User: An isoleucine, beside a leucine in a loop, marks this site on the secretion system C-terminal sorting domain-containing protein from Ignavibacteriota.

The target: MSQVRRLKQIDFDGTFSYSNEVGVDYKVPVSYSLEQNFPNPFNPETEISFSLAKSDNVTLKVYNILGSEVATLVNEFLEAGKHTIKFNASDLTSGVYLYTIKSGNFTATRKMILMK

The starting nanobody, numbered sequentially along its chain: QVQLVESGGGSVQAGGSLRLSCAASGSTSGIDAAAWFRQAPGKGREGVAVILDITEYADAVKGRFTISQDNAKNTLYLQMNSLKPEDTAMYYCAALALDDDGFVPVTNPPYPYWGQGTQVTVSS

The predicted pose of the binder on its target:
Amino acid sequence: MSQVRRLKQIDFDGTFSYSNEVGVDYKVPVSYSLEQNFPNPFNPETEISFSLAKSDNVTLKVYNILGSEVATLVNEFLEAGKHTIKFNASDLTSGVYLYTIKSGNFTATRKMILMK
Amino acid sequence: QVQLVESGGGSVQAGGSLRLSCAASGSTSGIDAAAWFRQAPGKGREGVAVILDITEYADAVKGRFTISQDNAKNTLYLQMNSLKPEDTAMYYCAALALDDDGFVPVTNPPYPYWGQGTQVTVSS
Repeated sequence: MSQVRRLKQIDFDGTFSYSNEVGVDYKVPVSYSLEQNFPNPFNPETEISFSLAKSDNVTLKVYNILGSEVATLVNEFLEAGKHTIKFNASDLTSGVYLYTIKSGNFTATRKMILMK
Repeated sequence: QVQLVESGGGSVQAGGSLRLSCAASGSTSGIDAAAWFRQAPGKGREGVAVILDITEYADAVKGRFTISQDNAKNTLYLQMNSLKPEDTAMYYCAALALDDDGFVPVTNPPYPYWGQGTQVTVSS
């Protein structure tokens, strides 16, 4: 945490915050998650959102159903919190794809459907 | 947790056939995809056949291998016909289970569950 701002409120989604002050940050824990892409089915663009409980190096990759990687959407250090990534699959054929996130020990996979 | 156990591997001459089986146990009701992978010595693991909404095959085995499943027995099969020496590999069963949110920890992306493998050896 950058520790210059002190405590609270934040943003644990729906749980706590801090004081009648304005502009204050909090220890609202964000849990790890990987959301379903939207739109789904998609053509050829979609958005993928995920949340990180801790800052870390993150990969987000797309695979065909035979397990071959067909795209890398994220491969970088990202701060804790929610992130949204745009994905354009114009170079892929219609079909079912899997997207997998890894951030530290957190991993998750979801299915998305490209319908050109 | 899902446990997968392969069987049916062995040695066969080129042109022969084998049928692999993969028995699944544990929390199998949520399995969305089941697949066979293989790994030859000195090579990476590659997908061979998968059932997920539709059935797909690697080009190298298309027309020769058939994946199928028996949901009443929680068993996945790979019928391998017209085997070639190039099909020699350790064959692995894999499964993907998505919860209602489509979220599961994955140790070997994109598939989280793996068996221990069964060896297939095809001699000339």

How do they meet?

Expert: Every structure and binding verdict here comes from computation, not experiment. The binder's framework Phe37 and CDR2 cover the target's Ile65–Gly67 loop, while CDR3 reaches across neighboring strands. Each round mutates the incumbent, the best design so far.

User: Do Asp53Tyr, Phe103Leu and Val106Ser make a better binder?

Expert: No, a poorer one is predicted. Ser106 gains hydrogen bonds to target Ala108 and Thr109, but Tyr53 forfeits the salt bridge to target Lys111, and Leu103 leaves target Phe106 for Arg110. Those losses may outweigh the gain.

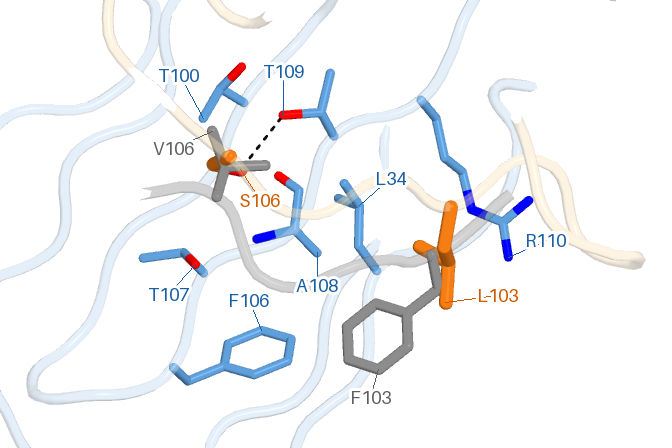
Phe103Leu and Val106Ser near target Phe106–Arg110, with old side chains gray, new ones orange and target residues blue. Dashes in these pictures mark polar contacts in a single prediction; some don't hold up in repeat predictions, and the text doesn't count them.

User: Do Tyr57Ser, Pro109Arg and Tyr111Glu gain or lose affinity?

Expert: They lose much of it, by prediction. In the incumbent, Pro109 rests on target Tyr63 and Tyr111 hydrogen-bonds to target Ile65's backbone. Charges may suit this greasy patch poorly, but no reliable complex emerges to show it.

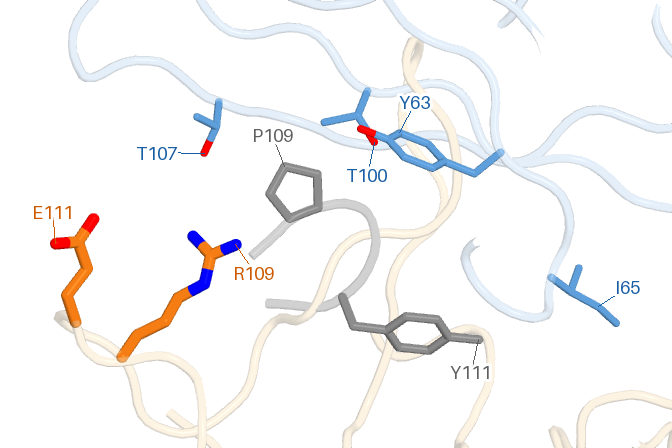
Pro109Arg and Tyr111Glu overlaid on the earlier pose, near target Tyr63 and Ile65.

User: How does binding compare after Val50Ile, Leu98Phe and Pro110Gly?

Expert: It is modelled as far worse, with no trustworthy pose. Glycine removes the Pro110 ring that lies against target Tyr63, Gly67 and Leu98, though either enlarged side chain could also be responsible.

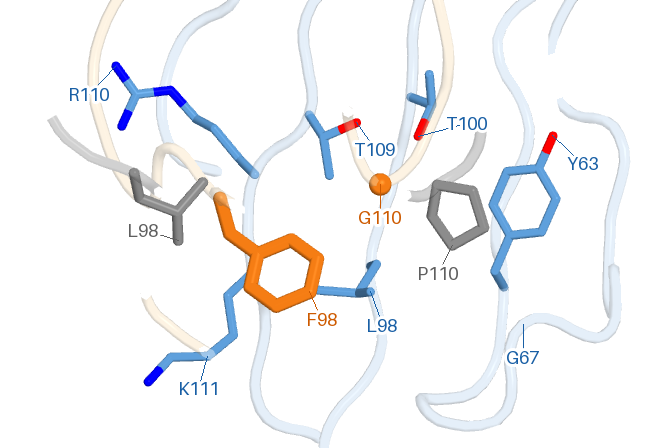
Pro110Gly and Leu98Phe overlaid on the earlier pose, near target Tyr63, Leu98 and Arg110.

User: Does Ala58Leu bind less or more avidly?

Expert: More avidly, as computed, and it becomes the incumbent. Either CDR2 residue only grazes target Leu66, so the effect may be indirect: binder Leu52, Asp53 and Leu98 gain packing against target Leu98, Lys111 and Thr109, respectively.

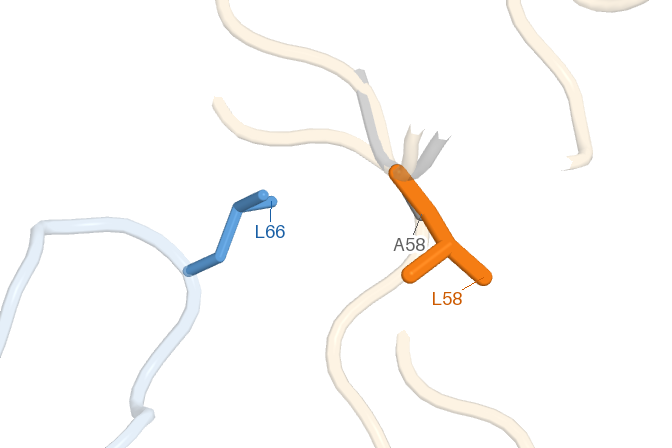
Ala58Leu beside target Leu66.

User: Should Thr55Ile, Gly102Arg and Phe103Tyr leave binding intact or change it?

Expert: Expect a change for the better; all three carry forward. Ile55 makes no lasting contact, Arg102 keeps the backbone hydrogen bond to target Thr107, and Tyr103 stays on target Tyr32 and Phe106. Binder Val104 now pairs its backbone with target Asn105. No single mutation can claim the credit.

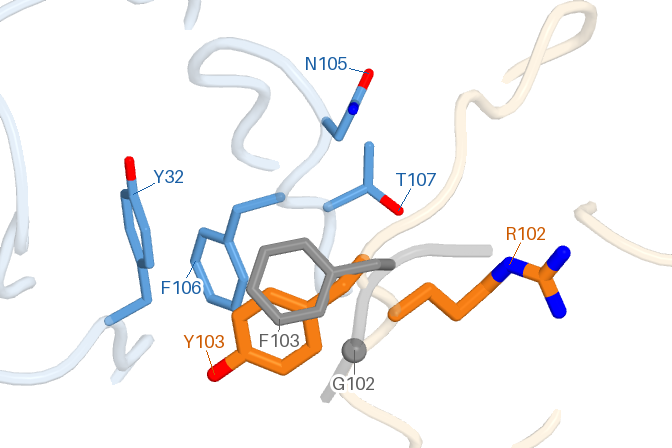
Phe103Tyr and Gly102Arg near target Tyr32, Phe106 and Thr107.

User: Is the Asp101Pro version a better binder?

Expert: No, it is predicted to be poorer. Proline keeps this CDR3 position against target Phe106 but cannot form the salt bridge to target Arg110, the likely cost.

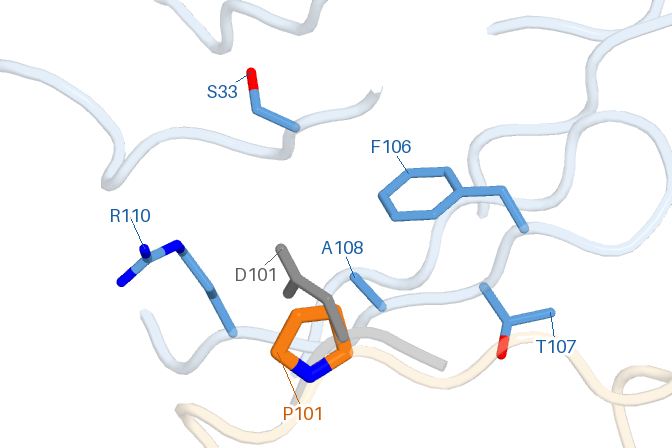
Asp101Pro near target Phe106 and Arg110.

User: What happens to affinity with Leu58Ala, Asp99Glu and Asp101Pro?

Expert: Computed affinity falls. Glu99 retains its salt bridge to target Arg110 and adds a backbone bond to target Thr109, but Pro101 again gives up its own bridge, and binder Tyr103 loses target Tyr32.

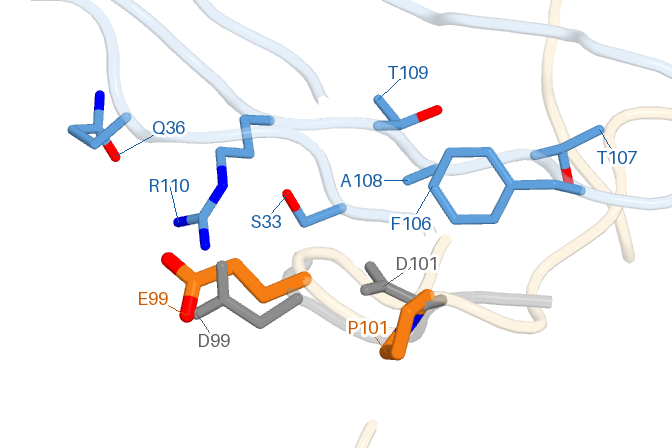
Asp101Pro and Asp99Glu near target Phe106, Thr109 and Arg110.

User: How does Val104Gly compare?

Expert: It is expected to bind comparably, so the incumbent stays. The hydrogen bond to target Asn105 runs between backbones and survives without a side chain.

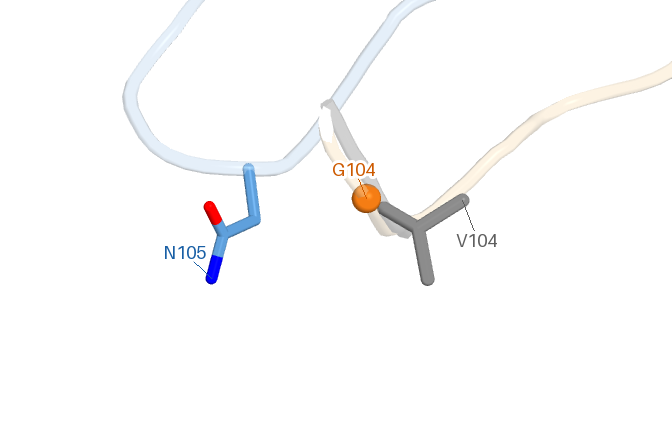
Val104Gly beside target Asn105.

User: Do Asp101Pro, Asn108Tyr and Pro109Leu bind less or more avidly?

Expert: More avidly, by prediction, giving a new incumbent. Position 109 trades target Tyr63 for Thr100, Lys102 and Thr107, whose side-chain carbons offer leucine a nonpolar surface. Tyr108 makes no stable contact. Since Pro101 drops its salt bridge and hurts alone, Leu109 is the likeliest contributor, though it is never tested separately.

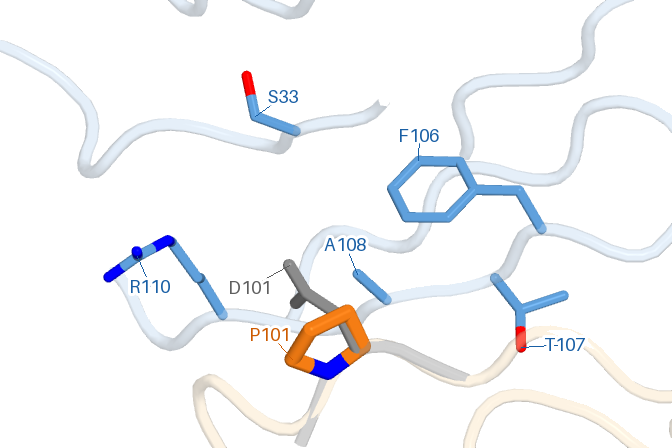
Asp101Pro near target Phe106, Ala108 and Arg110.

User: Do Pro101Ile, Tyr103Asn and Val106Ala leave binding intact?

Expert: They change it for the worse in the model. Ile101 only brushes target Phe106, and Asn103 abandons target Tyr32 and Phe106 for Asn105. Losing both rings probably loosens this part of CDR3.

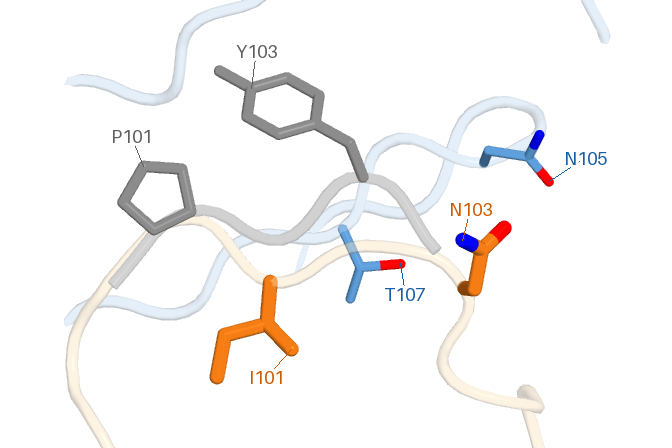
Tyr103Asn and Pro101Ile near target Asn105 and Thr107, with the old binder overlaid on the new pose.

User: Do Leu58Ile, Asp100Gly and Pro105Tyr give a better binder?

Expert: No, a far poorer one is predicted. Tyr105 loses proline's contact with target Asn105, and binder Leu109 slips off target Thr107. Positions 58 and 100 hardly meet the target; adding glycine and removing proline may make CDR3 too flexible.

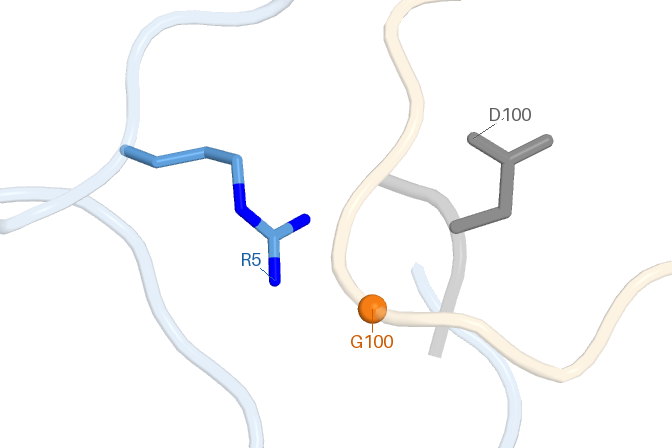
Asp100Gly with target Arg5, the old binder overlaid on the new pose.

User: Do Leu98Pro, Val104Ser and Leu109His gain or lose affinity?

Expert: The computed loss is large, and the binder shifts position. Pro98 surrenders most of leucine's packing on target Thr109–Lys111, while His109 holds no lasting contact. Ser104 keeps its backbone bond, so the missing leucines are the likelier cause.

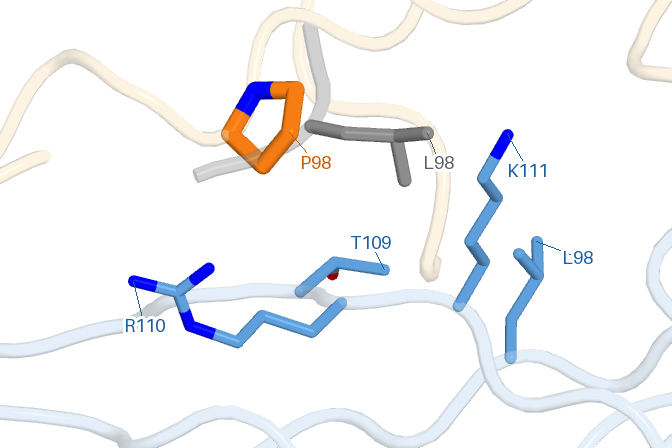
Leu98Pro near target Leu98 and Thr109–Lys111.

User: How does binding compare after Leu58Ala alone?

Expert: It is modelled as comparable, and Leu58 stays. Both residues just skim target Leu66. The contacts don't explain why leucine's earlier advantage disappears in this background.

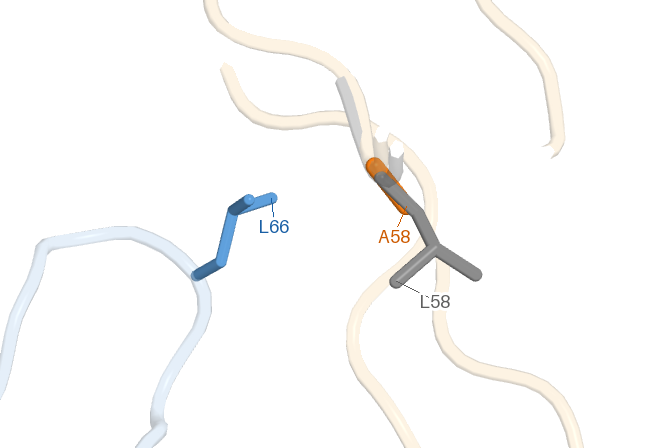
Leu58Ala beside target Leu66.

User: Do Asp53Ser, Leu58Ile and Arg102Ser bind less or more avidly?

Expert: Far less avidly, by prediction. Ser102 keeps the backbone bond to target Thr107, but Ser53 loses the salt bridge to target Lys111. That is the clearest damage, although Ile58, still peripheral, also appears in another large decline.

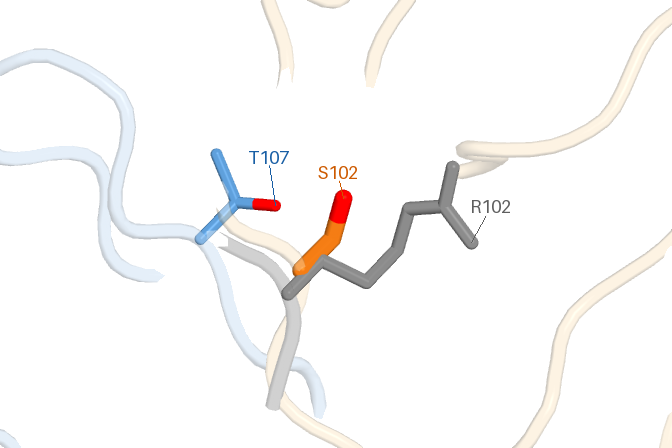
Arg102Ser beside target Thr107.

User: Should Leu96Phe, Arg102Tyr and Tyr111Val change binding?

Expert: Expect a large change for the worse, with no dependable pose. Valine cannot reproduce a tyrosine hydroxyl's bond to target Ile65's backbone, and phenylalanine may crowd target Leu98 and Thr109, where binder Leu96 fits. Both explanations are tentative.

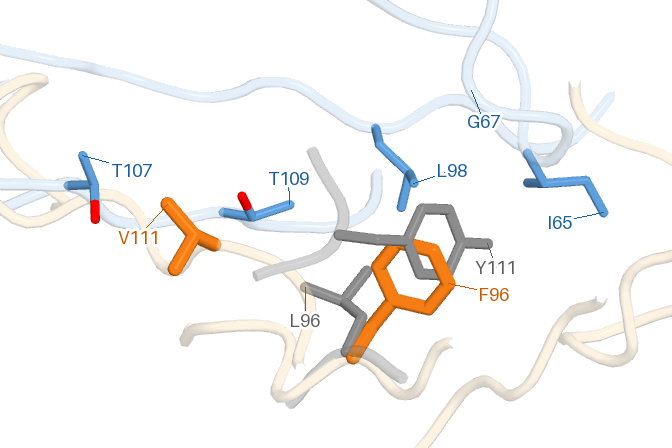
Leu96Phe and Tyr111Val overlaid on the earlier pose, near target Ile65, Leu98 and Thr109.

User: Is the version with Leu58Val, Asp99Phe and Tyr103Phe better?

Expert: No, it is predicted to be poorer. Phe103 preserves the contacts with target Tyr32 and Phe106. Phe99 still lies against target Arg110 but cannot pair with its charge, which plausibly explains the decline.

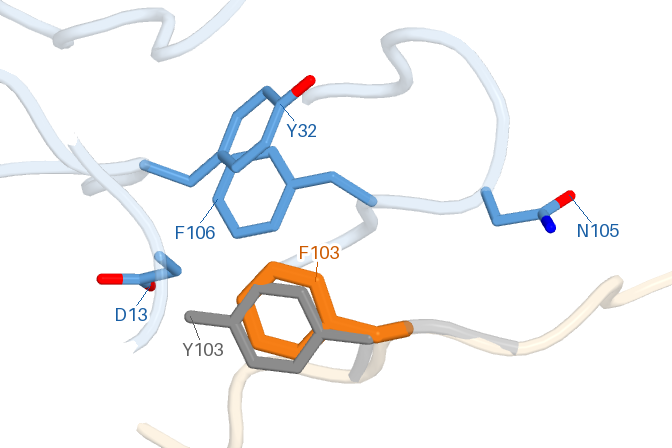
Tyr103Phe near target Tyr32 and Phe106.

User: Does Tyr103Ile gain or lose affinity?

Expert: It loses computed affinity. Isoleucine still touches target Tyr32 and Phe106, so the contacts alone don't explain it; a flat ring probably fits these aromatic neighbors better.

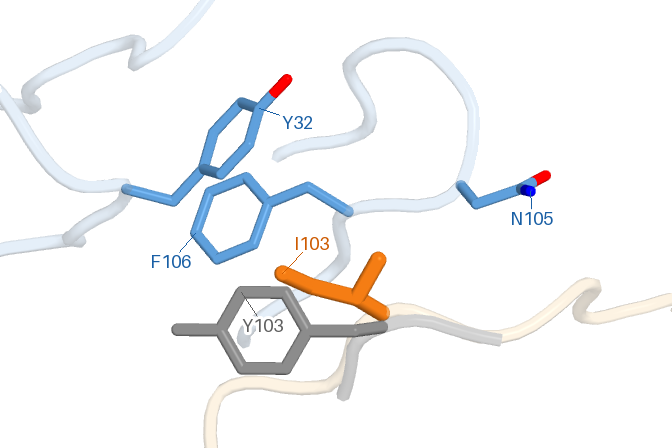
Tyr103Ile near target Tyr32, Asn105 and Phe106.

User: How does binding compare after Leu58Arg, Leu98Trp and Arg102Met?

Expert: It is modelled as worse. Trp98 merely grazes target Arg110, and the backbone bonds from binder positions 99 and 102 to target Thr109 and Thr107 disappear. Bulky tryptophan may push CDR3 off that strand.

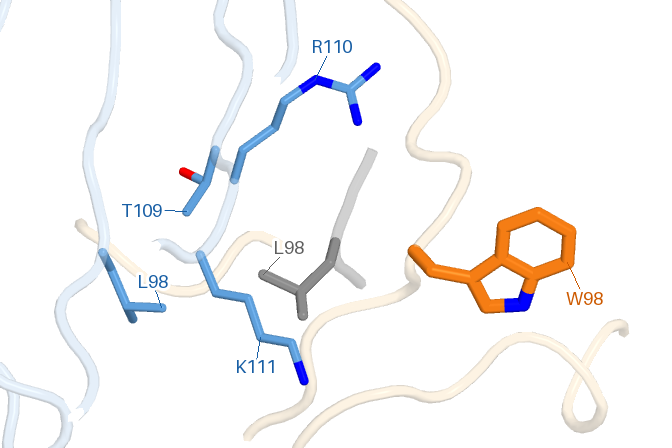
Leu98Trp near target Leu98 and Thr109–Lys111.

User: Which design comes out best, and what does this target want?

Expert: The best carries Thr55Ile, Ala58Leu, Asp101Pro, Gly102Arg, Phe103Tyr, Asn108Tyr and Pro109Leu. It is predicted to bind far better than the start, with a confidently modelled interface.

Its sequence: QVQLVESGGGSVQAGGSLRLSCAASGSTSGIDAAAWFRQAPGKGREGVAVILDIIEYLDAVKGRFTISQDNAKNTLYLQMNSLKPEDTAMYYCAALALDDPRYVPVTYLPYPYWGQGTQVTVSS

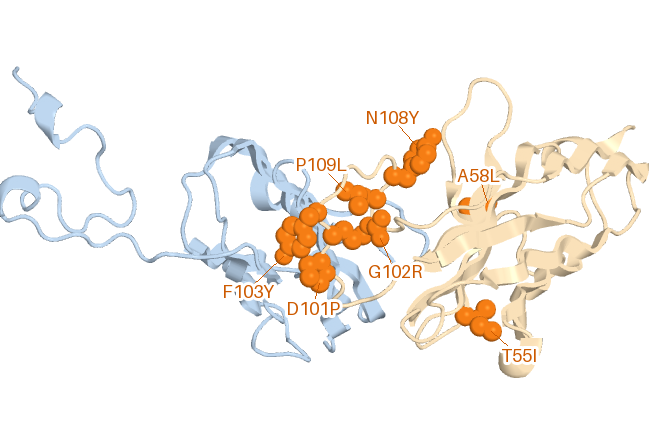
The whole final complex, target pale blue and binder pale orange, with side chains that differ from the start as orange spheres.

The predictions favor nonpolar cover for the target's Ile65–Gly67 loop, supplied by binder Phe37, Val50, Leu52, Ile54 and Pro110, with Tyr111 bonding to the loop's backbone. They favor leucines at binder positions 96, 98 and 109 against the strands, and acids at 53 and 99 facing target Lys111 and Arg110. An aromatic ring at 103 suits target Tyr32 and Phe106, while binder residues 99, 102 and 104 pair backbones with target Thr109, Thr107 and Asn105.

Binder position 104 tolerates glycine, and 58 accepts alanine in the final background. Avoid removing those acids, replacing the ring at 103, putting bulky aromatics or proline at 98, or disturbing Pro105, Pro110 and Tyr111. Most of these cautions come from combined mutations, so individual blame remains uncertain.